# A nanobody against a Thermofilum DUF4443 domain-containing protein

Target sequence: MSTGSSKTYLSFLLFLYVSGGYVSRKTLSSELGLGEGVVRSHLRFLNERGLVRSVRAGNALTDSGRNGVRGLLEAMSAKRLGLAPAWELNAREAVYVLLHGYPPAENVVKLRDEAVREGADGAVIAVFDGGKFRLPPGGEDLCSYAPRLCGEVLGEAEEEDCLLVVFGERLGAAVKGLVGILLSEKAPWRPSLLESLELLLRS

Starting nanobody (VHH): QVQLVESGGGLVQAGGSLRLSCAASGSNISLDSSGWYRQAPGKQRELVAAILLNGIIKYADSVKGRFTLSRDNAKNTVYLQMNSLKPEDTAVYYCNVKSVRSYWGQGTQVTVSS

The site on the target combines helical residues (Tyr17, Val18, Arg70, Leu73, Glu74, Glu152), a strand from Lys79 to Leu83, and loop residues Ser77, Ala78 and Leu154 to Glu158. Numbering is sequential along each chain, without an antibody scheme, and mutations are always in the binder.

Every structure and every effect on binding here is computed, not measured. Each variant is built on and compared with the incumbent, the best design so far.

## Across the binder's loops

The starting design has no reliable pose, so its residues have no assignable contacts. The first variant puts two aromatics into CDR1, Leu31Tyr + Asp32Phe. Predicted binding is reduced, and the placement stays uncertain.

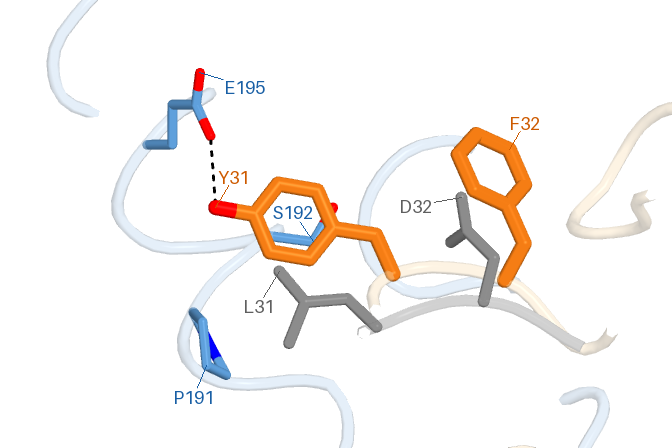
Leu31Tyr + Asp32Phe near target Pro191, Ser192 and Glu195, the old binder laid onto the new pose, with old side chains gray, new ones orange and target residues blue. Throughout, dashed lines are the polar contacts of just the one model drawn; the description keeps to bonds found in a majority of the models.

Asn54Asp + Lys58Ser makes CDR2 more negative. Predicted binding is weaker, with no dependable structure to say why.

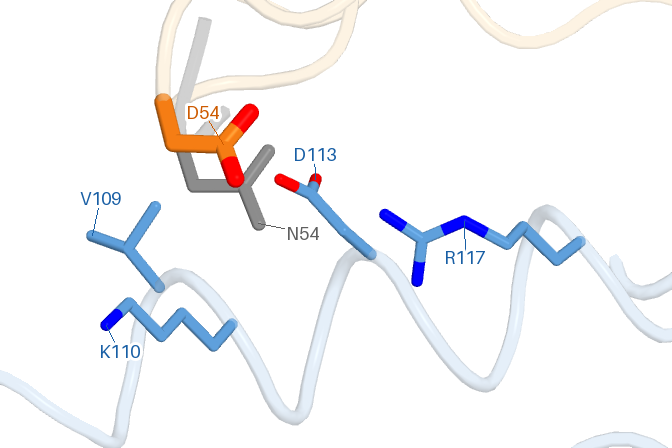
Asn54Asp near target Val109, Lys110, Asp113 and Arg117, the old binder laid onto the new pose.

Leu53Ser + Lys98Pro trades a CDR2 hydrophobe for a hydroxyl and a CDR3 charge for a rigid ring. This reduces predicted binding, and the nanobody remains unplaced.

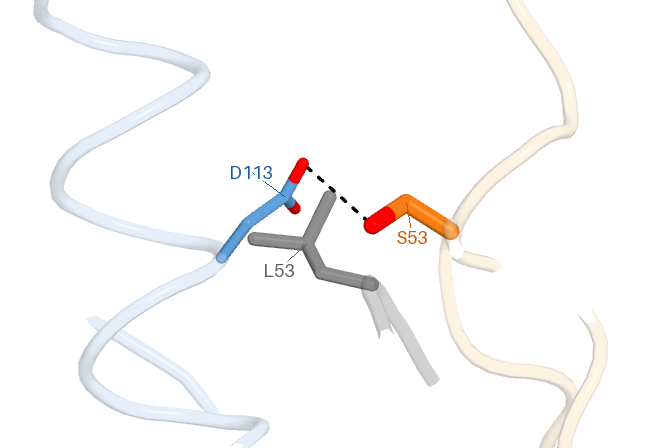
Leu53Ser near target Asp113, the old binder laid onto the new pose.

Ser33Ala + Leu53Pro + Ser102Glu alters all three CDRs. Predicted binding is weaker, and neither a settled pose nor a single culprit emerges.

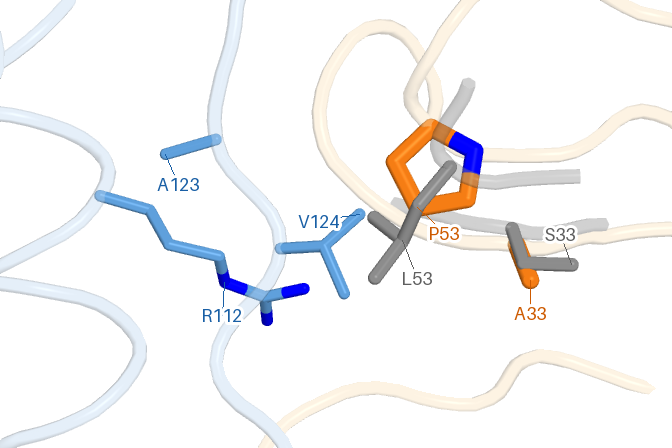
Leu53Pro + Ser33Ala near target Arg112, Ala123 and Val124, the old binder laid onto the new pose.

## CDR3

Ser102Asn exchanges a hydroxyl for an amide. Predicted binding is reduced, again without contacts firm enough to interpret.

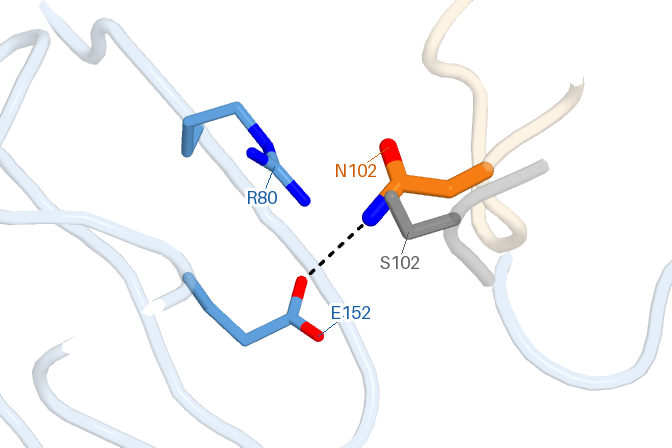
Ser102Asn with target Arg80 and Glu152.

Ser99Asn makes the same exchange three residues earlier. Predicted binding is improved, and this becomes the incumbent. A pose now emerges, with the backbone of Asn99 hydrogen-bonded to target Arg80. Serine has the same backbone atoms, so the amide probably acts indirectly, perhaps by shaping the loop.

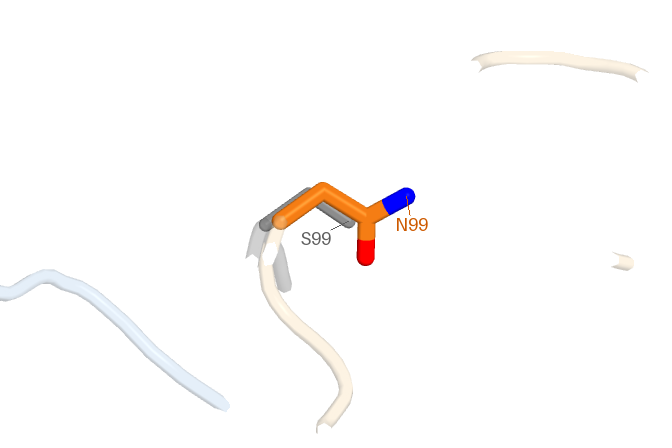
Ser99Asn, with no target residue close enough to draw.

## CDR1 and position 102

Ile29Ser + Asp32Glu changes two CDR1 residues. Ile29 has no lasting contact, while Asp32 hydrogen-bonds to target Tyr17 and forms salt bridges with target Arg70 and Arg80. Predicted binding is much stronger, and both mutations are carried forward.

Ser29 also lacks a lasting contact, while Glu32 lies against target Arg70 and keeps that salt bridge. Binder Tyr37 gains a hydrogen bond to target Glu156, and the backbones of binder Ile51 and Leu53 bond to target Arg80 and Arg70 respectively. Hydrogen bonds from binder Ser30, Leu31 and Lys58 disappear. The longer acid may let the nanobody seat differently, though Ser29 could share the credit.

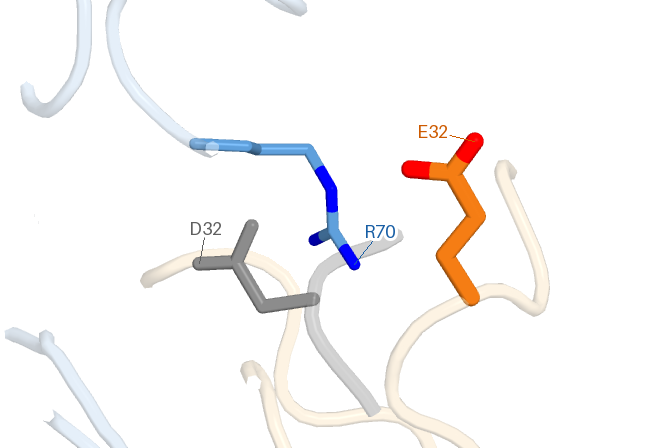
Asp32Glu with target Arg70, the old binder laid onto the new pose.

Ser102Asn returns on this background, where Ser102 hydrogen-bonds to target Glu152. Predicted binding is sharply reduced. Asn102 keeps that bond, but the backbone bonds of binder Ile51 and Leu53 go, as does a salt bridge from binder Lys58 to target Glu158. Despite new hydrogen bonds elsewhere, the cost seems to lie in a displaced CDR2.

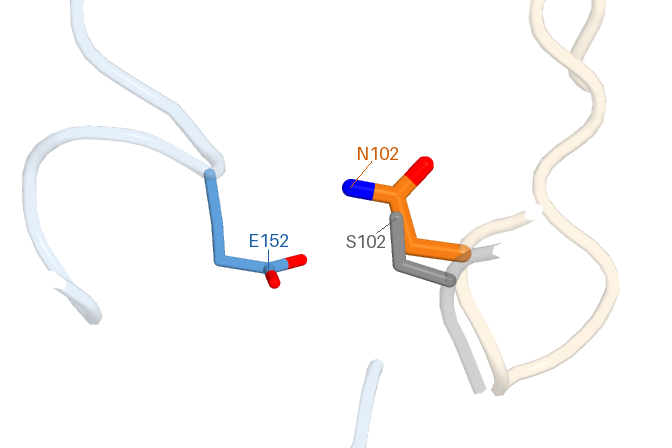
Ser102Asn with target Glu152.

Ser33Asn enlarges a CDR1 residue that only grazes target Arg70 and Arg80. Predicted binding is weaker. Asn33 engages them no better. Binder Asn54 now rests on target Glu74, but binder Lys98 loses a salt bridge to target Glu152, which may explain the decline.

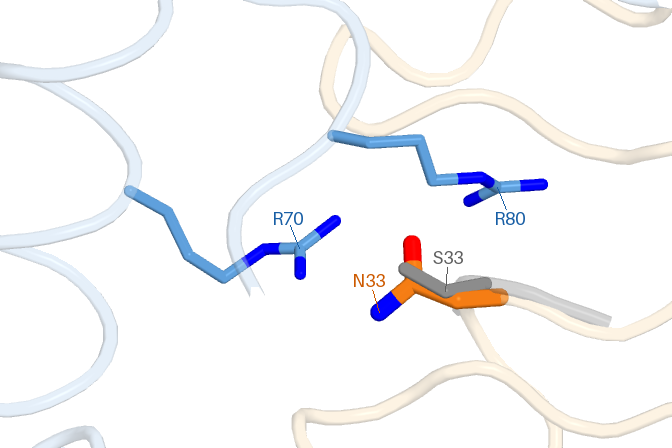
Ser33Asn with target Arg70 and Arg80.

Leu31Phe + Ser33Asn + Ser102Asn combines those two mutations with a change at Leu31, which has no stable contact. Ser33 starts out grazing the arginines, and Ser102 bonded to target Glu152. Predicted binding is improved, and the triple mutant becomes the incumbent.

Asn33 now hydrogen-bonds to target Glu156 and the backbone of target Lys79, while Asn102 only brushes the surface. Binder Glu32 packs against and bonds to target Tyr17, and binder Tyr37 switches from target Glu156 to the backbone of target Leu154. Phe31 has no stable contact either. It may reshape CDR1, but it is never tested alone. Both asparagines were unfavorable singly, so their value evidently depends on context.

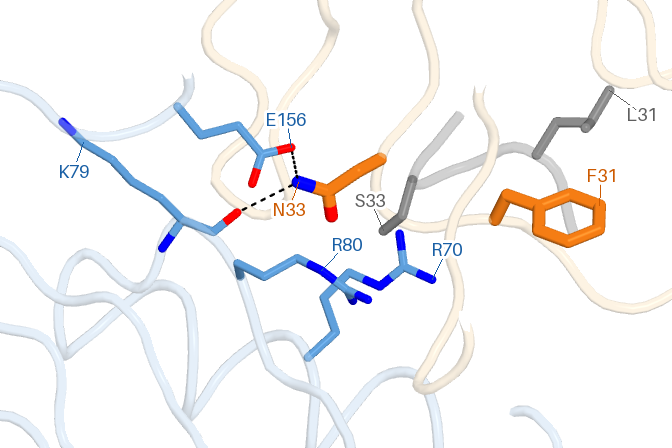
Ser33Asn + Leu31Phe with target Arg70, Lys79, Arg80 and Glu156.

## CDR2 and the target strand

In Asn54Asp + Asn99Ser, the outgoing Asn54 rests on target Ala78 and shares a backbone hydrogen bond with it, while Asn99 bonds through its backbone to target Arg80. Predicted binding is far weaker, and the pose becomes unreliable. A new negative charge near target Glu74 could be responsible, as could the reversal at 99.

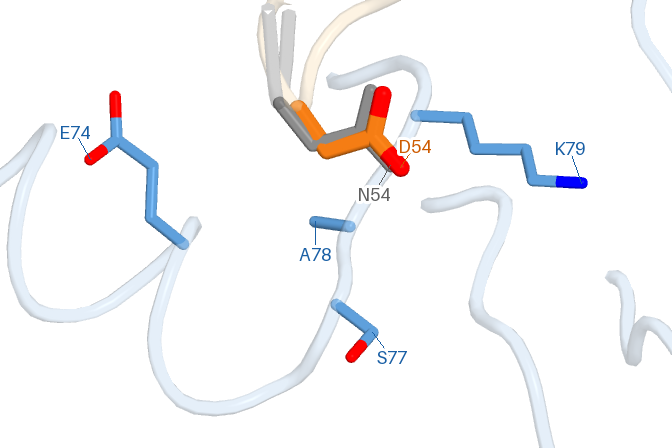
Asn54Asp near target Glu74, Ser77, Ala78 and Lys79, the variant laid onto the incumbent's pose.

Leu53Met + Asn54Asp changes Asn54 together with its neighbor. Leu53 packs against target Leu73, Lys79 and Arg80, and pairs backbone to backbone with that lysine. Predicted binding is greatly reduced, leaving no trustworthy pose. Methionine is still hydrophobic but more flexible, and its effect cannot be separated from the aspartate's.

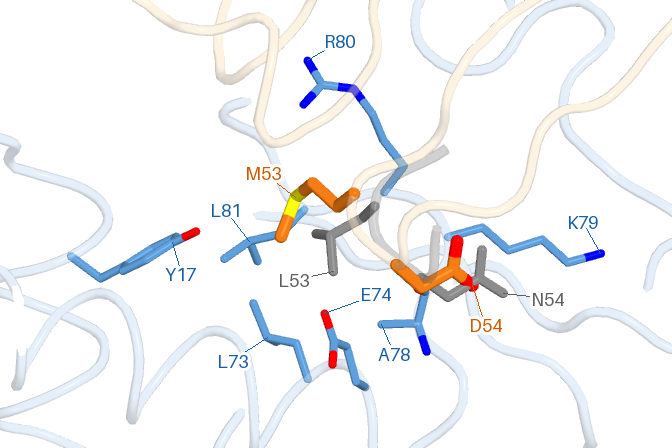
Leu53Met + Asn54Asp near target Leu73, Glu74 and Ala78 to Leu81, the variant laid onto the incumbent's pose.

Leu53Ile + Asn99Ser alters two residues that both touch target Arg80. Predicted binding is much weaker. Ser99 retains the backbone bond. Ile53 still meets target Leu73 and Lys79, but loses the backbone pairing and the arginine contact. Hydrogen bonds from binder Asn54 to target Ala78 and from binder Lys98 to target Glu152 also vanish, suggesting that both loops loosen.

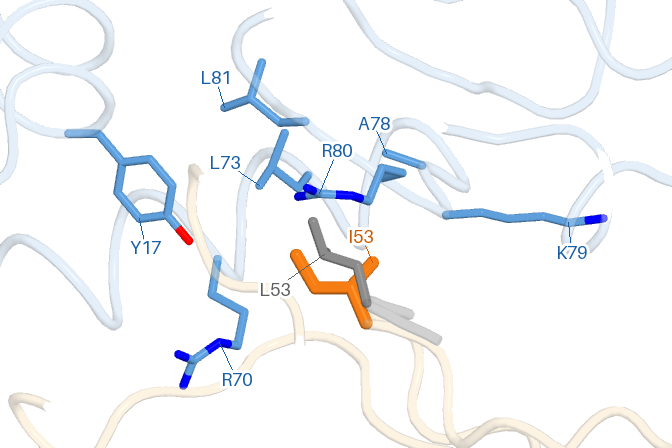
Leu53Ile with target Tyr17, Arg70, Leu73 and Ala78 to Leu81.

Glu32Asp + Leu53Ile + Asn54Asp shortens the acid on target Tyr17 and changes the pair lying along target Ala78 and Lys79. The reduction in predicted binding is large. No reliable pose survives, so the loss cannot be apportioned.

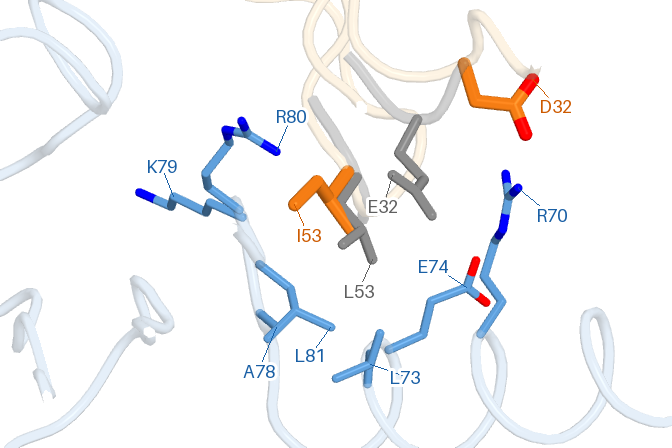
Leu53Ile + Glu32Asp near target Arg70, Leu73, Glu74 and Ala78 to Leu81, the variant laid onto the incumbent's pose.

Leu52Ile + Asn54His + Asn102Asp replaces the CDR2 leucine that lies against target Lys79 and Glu156, the asparagine on target Ala78, and the lightly engaged Asn102. Predicted binding is far weaker and the placement uncertain. Altered shape in CDR2 or an acid near target Glu152 could each contribute.

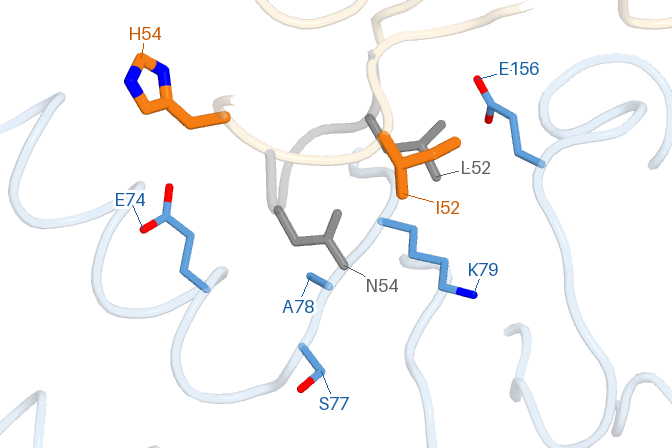
Asn54His + Leu52Ile near target Glu74, Ser77 to Lys79 and Glu156, the variant laid onto the incumbent's pose.

## CDR1 and CDR2 around target Lys79

Glu32Asp + Asn33Ser restores the starting residues where Glu32 meets target Tyr17 and Asn33 links target Lys79 and Glu156. Predicted binding is strongly reduced. Asp32 keeps the tyrosine hydrogen bond and even gains a salt bridge to target Arg70, but Ser33 hardly reaches target Glu156. Binder Leu52 and Leu53 lose contacts with the strand, so the longer CDR1 side chains probably help hold CDR2 in register.

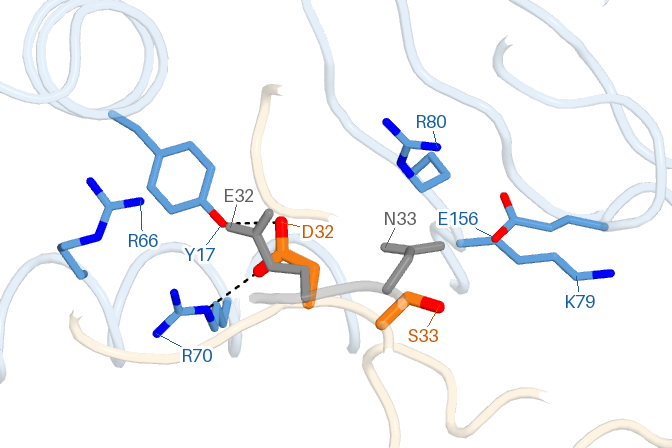
Glu32Asp + Asn33Ser with target Tyr17, Arg66, Arg70, Lys79, Arg80 and Glu156.

Leu53Ile alone moves the branch point of the side chain lying on target Leu73, Lys79 and Arg80. Predicted binding is weaker. Ile53 keeps the backbone pairing but trades target Arg80 for Ala78, and binder Tyr37 lets go of target Leu154. Leucine's shape appears to fit better. The larger loss with Leu53Ile + Asn99Ser also suggests that Asn99 still matters.

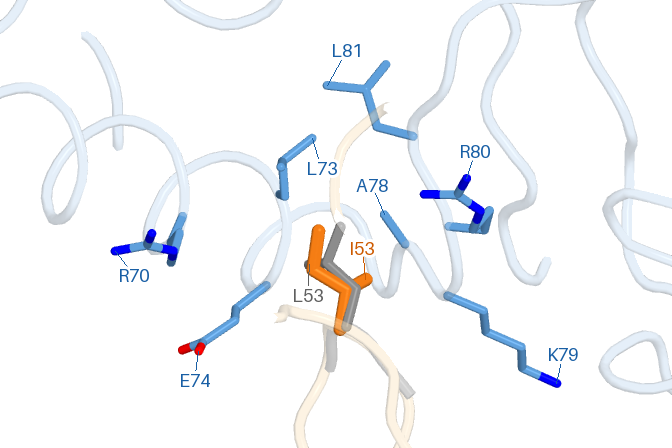
Leu53Ile with target Arg70, Leu73, Glu74 and Ala78 to Leu81.

Asn54Val puts a branched hydrophobe in place of the amide on target Ala78. Predicted binding is greatly reduced, and the pose is no longer dependable. Aspartate and histidine also fared poorly here, though only alongside other mutations. A compact, neutral amide may best support the loop shape needed for backbone pairing.

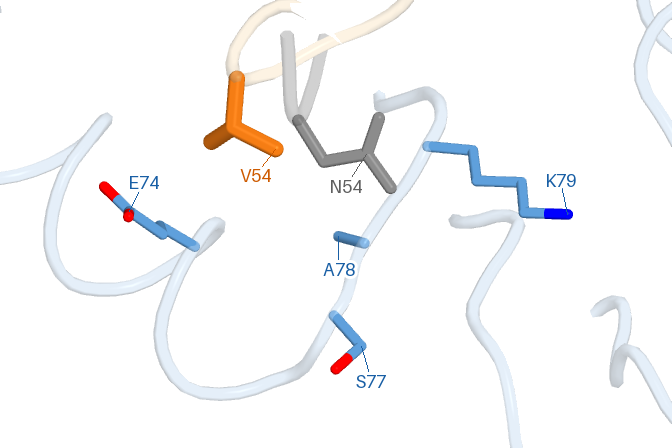
Asn54Val near target Glu74, Ser77, Ala78 and Lys79, the variant laid onto the incumbent's pose.

## What the target wants

The best design carries Ile29Ser + Leu31Phe + Asp32Glu + Ser33Asn + Ser99Asn + Ser102Asn. Its modelled interface is confident, and its predicted binding is far stronger than at the start.

Final sequence: QVQLVESGGGLVQAGGSLRLSCAASGSNSSFENSGWYRQAPGKQRELVAAILLNGIIKYADSVKGRFTLSRDNAKNTVYLQMNSLKPEDTAVYYCNVKNVRNYWGQGTQVTVSS

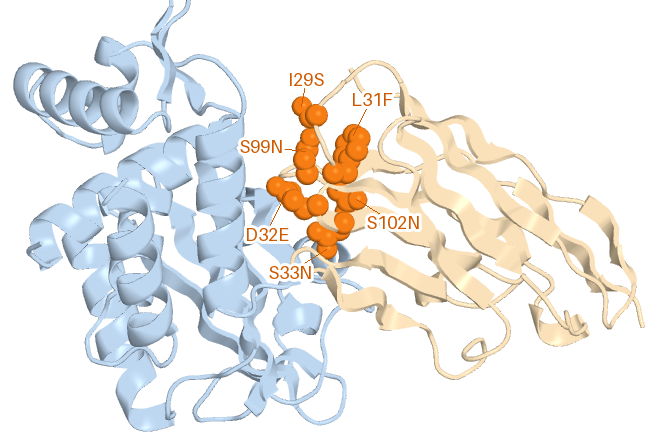
The final complex, target pale blue and binder pale orange, with side chains that differ from the start as orange spheres.

The predictions favor a binder that pairs its backbone with the target's strand and adjoining loop: binder Asn54 with target Ala78, Leu53 with Lys79, and Val100 with Leu83. Position 53 prefers leucine, and 54 asparagine. Hydrophobic binder residues add packing, Leu52 against target Lys79 and Glu156, and Val100 against target Tyr17, Val18 and Leu83. Asparagine is favored at 99, apparently indirectly.

In CDR1, the predictions favor glutamate at 32 for target Tyr17 together with asparagine at 33 for target Lys79 and Glu156, while Ser30 bonds to target Arg70. The target's acidic loop is met by binder lysines, Lys58 at Glu158 and Lys98 at Glu156, although the latter also sits near the like charge of target Arg80. Framework Tyr37 and Leu47 cover target Leu154 and Gly155. These lysines, Val100 and the framework contacts are supported by the modelled structure rather than by isolated mutations.

The predictions argue against branching next to the backbone at 53 or 54, variants with an acid at 54, and shortening 32 and 33 together. They also discourage judging a mutation out of context, since Asn33 and Asn102 each reduce predicted binding alone, yet belong to the best design alongside Phe31.